# Fitting a minibinder to a Methanobrevibacter phage-related protein

A lysine, with its long hydrocarbon stem and charged tip, lies among leucines on the strands of our target, a phage-related protein from Methanobrevibacter. Facing it is a helical minibinder of 72 residues. Every structure and binding effect described here is computed rather than measured.

Target: MSNNYLPKKLEIKYSHQIDGTKSIKLLNGTLLVNNPNPELIDINQIDEEKWIEFWDAVEKIGLWDLEEVYESCTLDGGFTWKIEIEYGNREINSYGANMEPKIIMGDKVYSVLEELYKSIEELISLD

Starting binder: SRYLPGRNVEIPETRAEYLREVRRFLAAGDLESLENGSELAKVAVRAYPGDDEIQELAFSVFRALQRRRRRQ

From the binder's second helix, Lys42, Val45 and Arg46 gather around target Pro38. From its third, Gln55, Phe59 and Phe62 cover a patch that includes target Lys25, Leu27, Thr30, Leu32 and Leu40. Each trial changes the binder and is judged against the incumbent, the best design so far.

## Trial 1: Ala58 to Ser

Q: What does adding a hydroxyl, Ala58 to Ser, do in the third helix?

A: The design ranks worse. Ala58 only grazes target Leu40, and the variant cannot be placed confidently. A polar group may suit that greasy neighbour poorly.

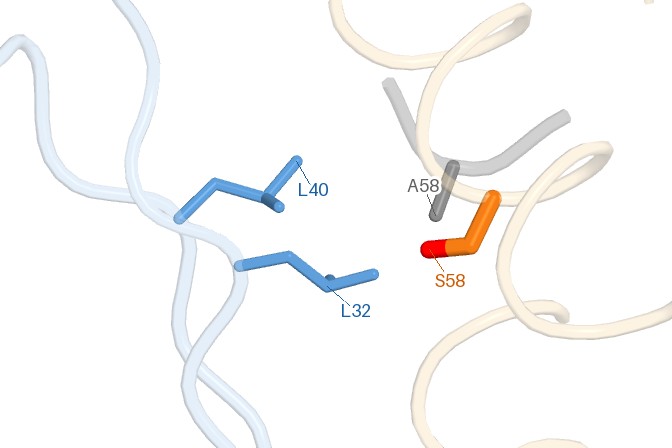
Ala58 to Ser near target Leu32 and Leu40, with the old side chain gray, the new one orange and target residues blue. The close-ups each come from a single predicted structure, whose polar contacts are dashed; only those that persist from model to model count as bonds in the text.

## Trial 2: Lys42 to Phe

Q: How does Lys42 to Phe, trading charge for a ring, fare?

A: Predicted affinity falls. Lys42 rests against target Pro38 and Leu40. Both are hydrophobic, yet phenylalanine yields no reliable complex, perhaps because a rigid ring cannot follow lysine's flexible path.

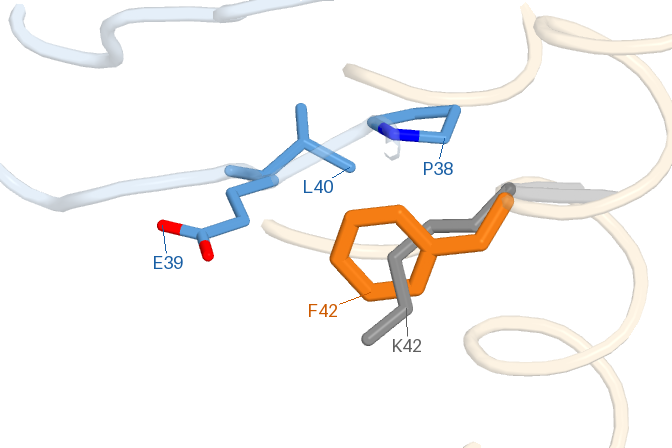
Lys42 to Phe, overlaid on the incumbent's pose, near target Pro38, Glu39 and Leu40.

## Trial 3: Lys42 to Trp

Q: What about a larger ring, Lys42 to Trp?

A: It also underperforms in silico. Whether tryptophan keeps lysine's contacts with target Pro38 and Leu40 is unclear, since its placement is uncertain.

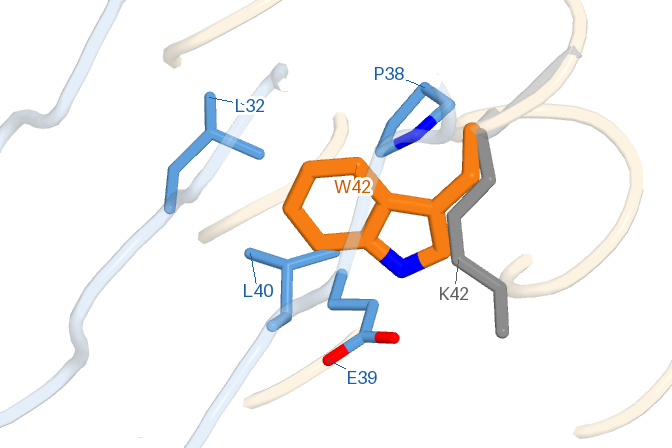
Lys42 to Trp, overlaid on the incumbent's pose, near target Leu32, Pro38 and Leu40.

## Trial 4: Lys42 to Arg, Ala58 to Val, Arg63 to Gln

Q: How do Lys42 to Arg, Ala58 to Val and Arg63 to Gln combine?

A: They are predicted to be deleterious. In the incumbent, Lys42 and Ala58 lie by target Leu40, while Arg63 brushes target Asn28 and Thr30. No dependable pose emerges, and no single change can be blamed.

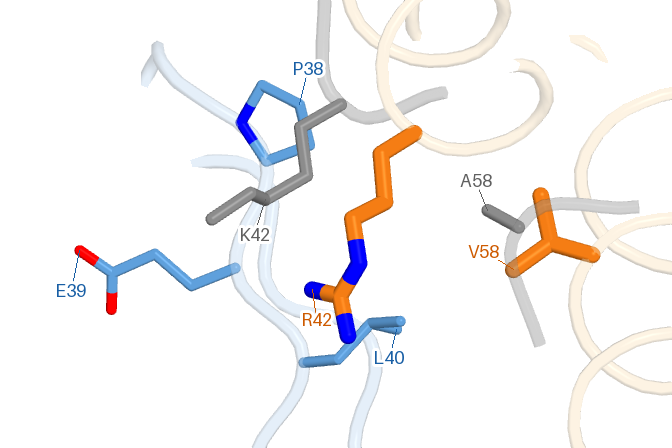
Lys42 to Arg and Ala58 to Val near target Pro38, Glu39 and Leu40.

## Trial 5: Lys42 to Leu, Ala58 to Ser, Phe59 to Trp

Q: What follows from Lys42 to Leu, Ala58 to Ser and Phe59 to Trp?

A: The variant is predicted to bind more weakly. All the original residues border target Leu40, but their replacements' contacts are unresolved. The set includes the serine that already ranks worse alone.

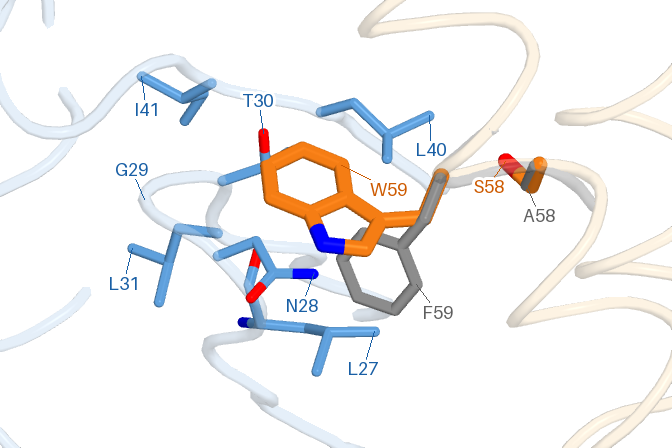
Phe59 to Trp and Ala58 to Ser, overlaid on the incumbent's pose, near target Leu27, Thr30 and Leu40.

## Trial 6: Phe59 to Trp

Q: What does Phe59 to Trp do by itself?

A: It lowers predicted affinity. Phe59 spans target Lys25, Leu27, Thr30, Leu32 and Leu40. Tryptophan gives no trustworthy arrangement, possibly because there is no room for more bulk.

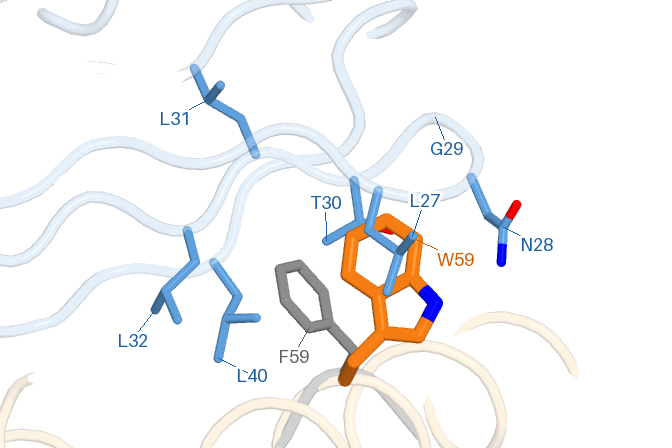
Phe59 to Trp, overlaid on the incumbent's pose, near target Leu27, Thr30, Leu32 and Leu40.

## Trial 7: Pro49 to Val

Q: How does Pro49 to Val, in the loop between the contacting helices, rank?

A: It ranks worse. Pro49 merely skims target Thr21 and Asn34, and the variant's pose is uncertain, so contacts explain little. Proline's rigidity may help shape the loop.

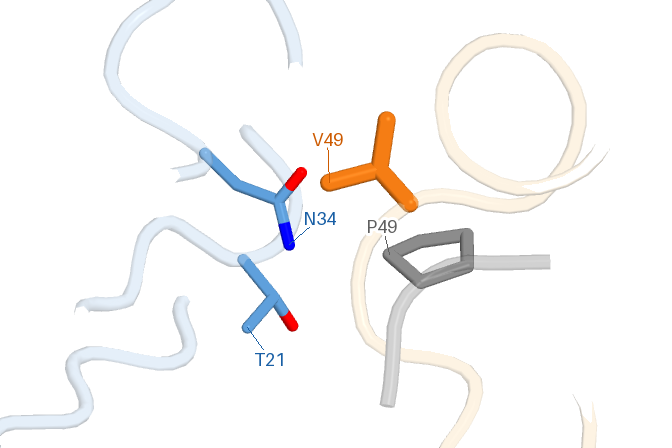
Pro49 to Val near target Thr21 and Asn34.

## Trial 8: Lys42 to Arg, Ala58 to Val, Phe62 to Tyr

Q: What happens with Lys42 to Arg, Ala58 to Val and Phe62 to Tyr?

A: The combination underperforms in silico. Phe62 lies against target Thr30, Leu40 and Ile41, and the variant has no well-defined placement. The changes shared with trial 4 are suspects, though neither is isolated.

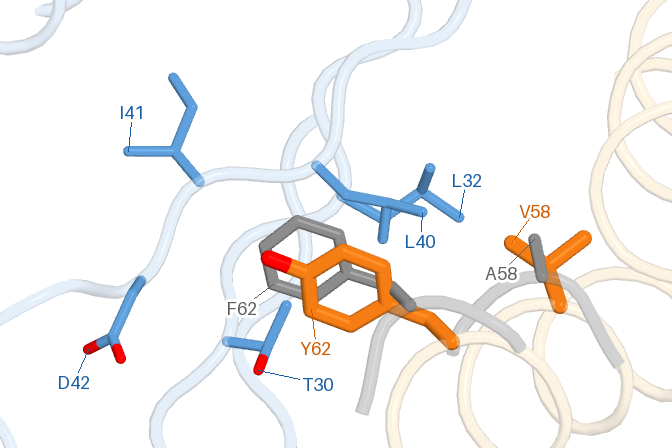
Phe62 to Tyr and Ala58 to Val near target Thr30, Leu32, Leu40 and Ile41.

## Trial 9: Val45 to His

Q: What is the effect of Val45 to His, in the second helix?

A: Weaker binding is predicted, so the starting design remains the incumbent. Val45 makes a compact hydrophobic contact with target Pro38. The larger, polar histidine may fit badly, though no reliable pose confirms this.

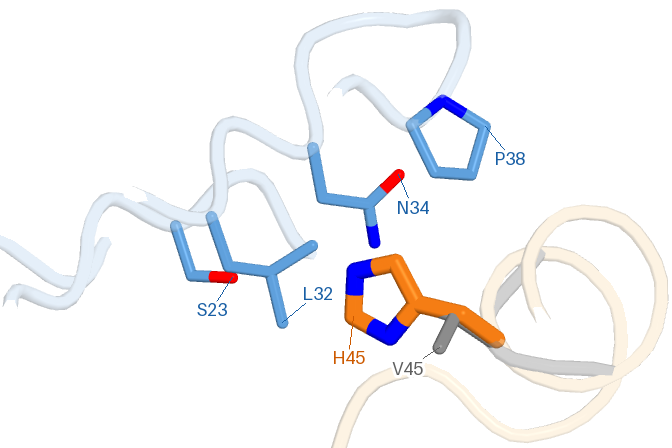
Val45 to His, overlaid on the incumbent's pose, near target Leu32, Asn34 and Pro38.

## Trial 10: Gln55 to Asp

Q: What does a negative charge, Gln55 to Asp, do in the third helix?

A: The design ranks far better and becomes the incumbent. Gln55 touches target Leu32. Asp55 keeps that contact and also meets target Lys25, forming a salt bridge, a close pairing of opposite charges. Binder Asp52 now bridges to the same lysine, and binder Val45 reaches target Asn34. The paired acids plausibly anchor the helix around the lysine's tip.

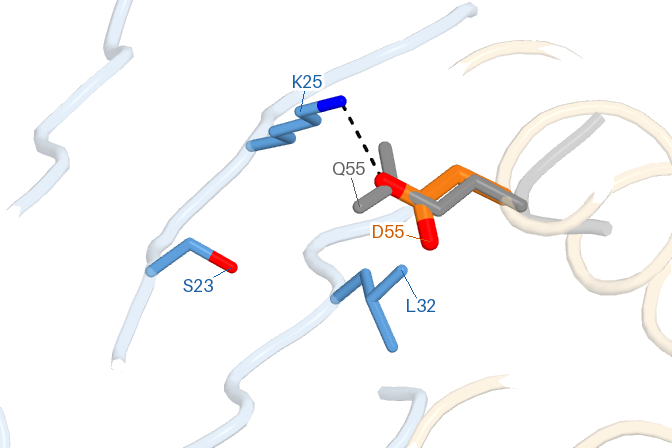
Gln55 to Asp near target Ser23, Lys25 and Leu32.

## Trial 11: Phe59 to Val

Q: How does a smaller side chain, Phe59 to Val, fare?

A: Predicted affinity rises, and the change is kept. Valine holds target Leu27 and Thr30 while giving up target Lys25, Leu32 and Leu40. Meanwhile, binder Val45 meets target Leu32, and binder Arg63 hydrogen-bonds to the backbone of target Asn28. Less bulk may let the surrounding residues settle, which would also fit the tryptophan result.

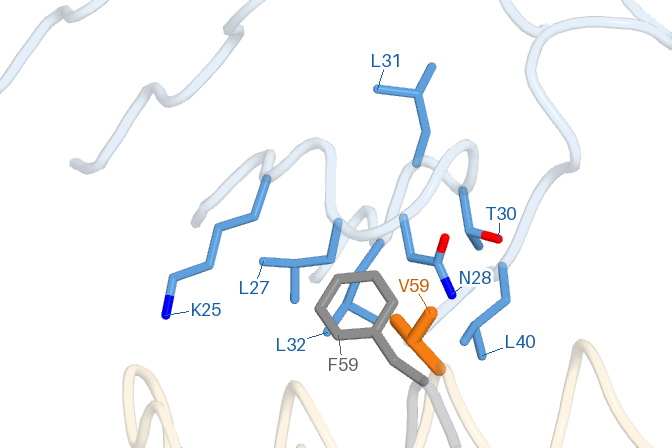
Phe59 to Val near target Lys25, Leu27, Thr30, Leu32 and Leu40.

## Trial 12: Asp55 to Gly, Val59 to His, Phe62 to Trp

Q: What comes of Asp55 to Gly, Val59 to His and Phe62 to Trp?

A: Predicted affinity falls sharply. Glycine cannot supply Asp55's salt bridge to target Lys25, and larger rings replace the side chains resting on target Thr30. Lost charge and crowding could both contribute, but the complex is too uncertain to tell.

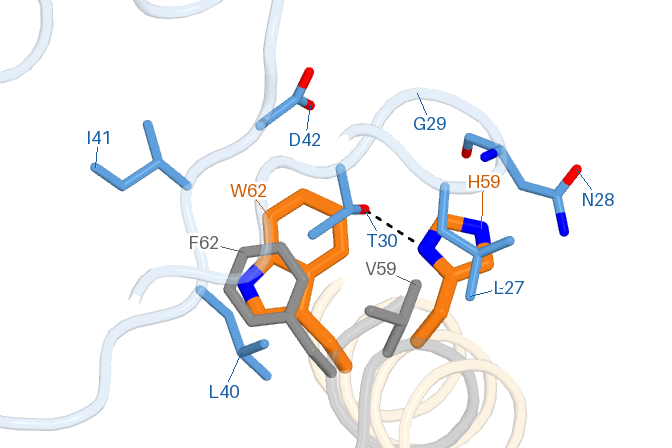
Phe62 to Trp and Val59 to His near target Leu27, Thr30, Leu40 and Ile41.

## Trial 13: Ser38 to Phe, Arg63 to Gln, Arg67 to Glu

Q: How do Ser38 to Phe, Arg63 to Gln and Arg67 to Glu combine?

A: Together they outperform the incumbent in silico and are carried forward. In the binder's second helix, Ser38 has no steady partner, whereas Phe38 leans on target Leu40. Gln63 keeps arginine's hydrogen bond to the backbone of target Asn28 and adds bonds to that residue's side chain and target Thr30. Position 67 makes no lasting contact before or after.

Elsewhere, backbone hydrogen bonds appear from binder Val45 to target Asn34 and from binder Gly50 to target Lys25. Binder Lys42, Val45 and Arg46 lose some packing, and binder Asp52 approaches the like-charged target Glu11. The new contacts presumably outweigh these costs, but no change earns the credit alone.

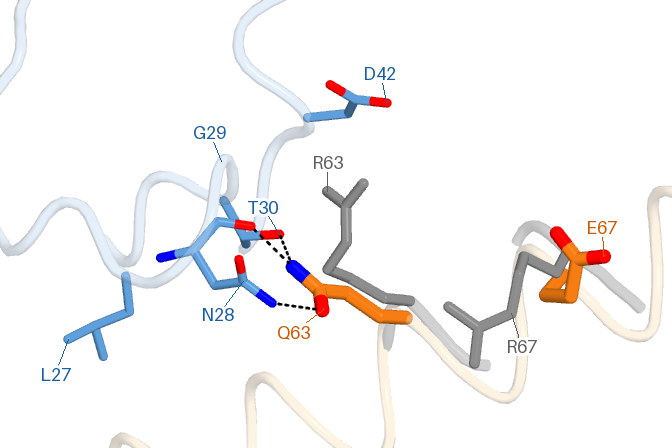
Arg63 to Gln and Arg67 to Glu near target Leu27, Asn28 and Thr30.

## Trial 14: Gly50 to Asp

Q: What does an acid in the loop, Gly50 to Asp, do?

A: It is predicted to be neutral, and the incumbent stays. Gly50's backbone bonds to target Lys25. Asp50 instead forms salt bridges with target Lys13 and Lys25, but sits near target Glu11, while binder Asp55 and Glu56 lose some packing. The gains and costs may cancel.

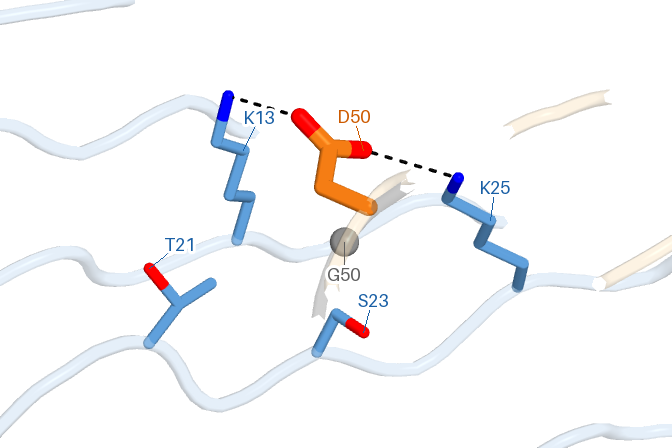
Gly50 to Asp near target Lys13, Thr21, Ser23 and Lys25.

## Trial 15: Arg46 to Pro, Asp52 to Leu, Asp55 to Thr

Q: Where do Arg46 to Pro, Asp52 to Leu and Asp55 to Thr leave the design?

A: It ranks far worse. Pro46 touches target Pro38 in place of arginine's hydrogen bond to target Asn37. Leu52 scarcely reaches target Lys25, and Thr55 retains only target Leu32. Losing the salt bridges is a likely cause, although proline may also disturb the second helix.

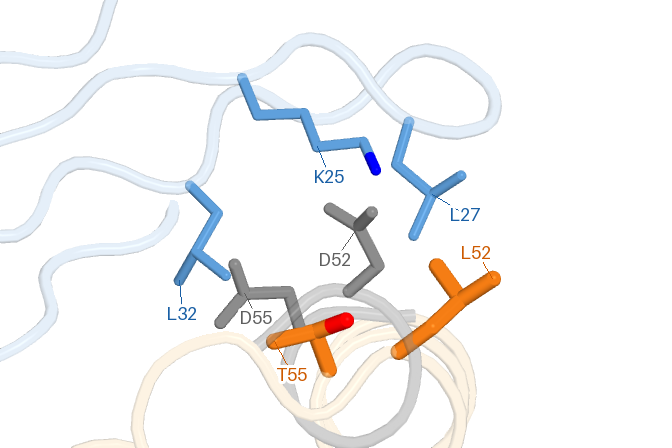
Asp55 to Thr and Asp52 to Leu near target Lys25, Leu27 and Leu32.

## Trial 16: Lys42 to Gln, Asp55 to Ser, Phe62 to Tyr

Q: What results from Lys42 to Gln, Asp55 to Ser and Phe62 to Tyr?

A: The variant is predicted to bind much more weakly. Gln42 still touches target Pro38, and Tyr62 exchanges target Ile41 for target Asp42. Ser55 loses the bridge to target Lys25, and the backbone hydrogen bonds from binder Val45 and Gly50 disappear. The missing acid is again a plausible cause, though not an isolated one.

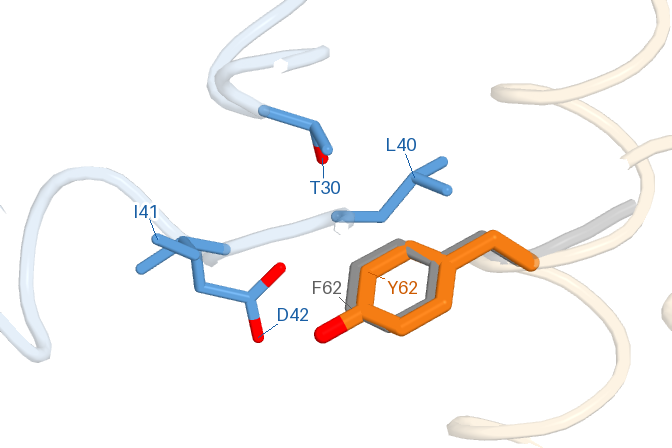
Phe62 to Tyr near target Thr30, Leu40, Ile41 and Asp42.

## What this target wants

The best design comes from trial 13 and ranks far better than the start. It carries Ser38 to Phe, Gln55 to Asp, Phe59 to Val, Arg63 to Gln and Arg67 to Glu, and its interface is predicted with confidence.

Final binder: SRYLPGRNVEIPETRAEYLREVRRFLAAGDLESLENGFELAKVAVRAYPGDDEIDELAVSVFQALQERRRRQ

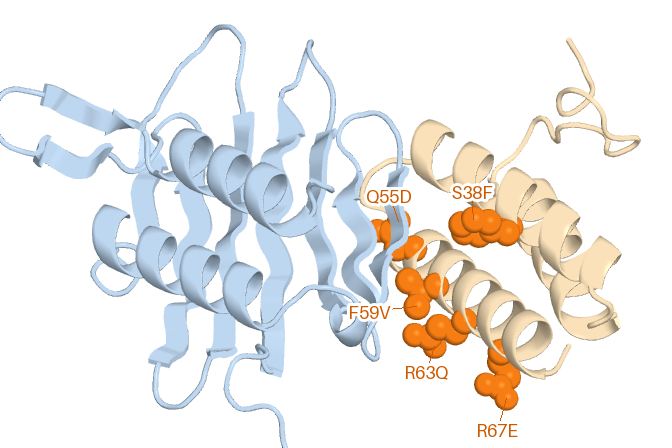
The final complex, with the target pale blue, the binder pale orange and side chains that differ from the start as orange spheres.

Above all, the predictions favor acids facing target Lys25, at binder positions 55 and 52. They also favor a small hydrophobic residue at 59, against target Leu27 and Thr30. With less certainty, since they arrive together, they support binder Phe38 on target Leu40 and binder Gln63 hydrogen-bonding to target Asn28 and Thr30.

They suggest keeping binder Lys42 and Val45 against target Pro38, along with binder Pro49 in the loop. Binder Phe62 covers target Thr30, Leu40 and Ile41, though its replacements appear only in combinations. The predictions discourage large rings at 42 and 59, histidine at 45, serine at 58, and any of the tested combinations that remove the acid at 55.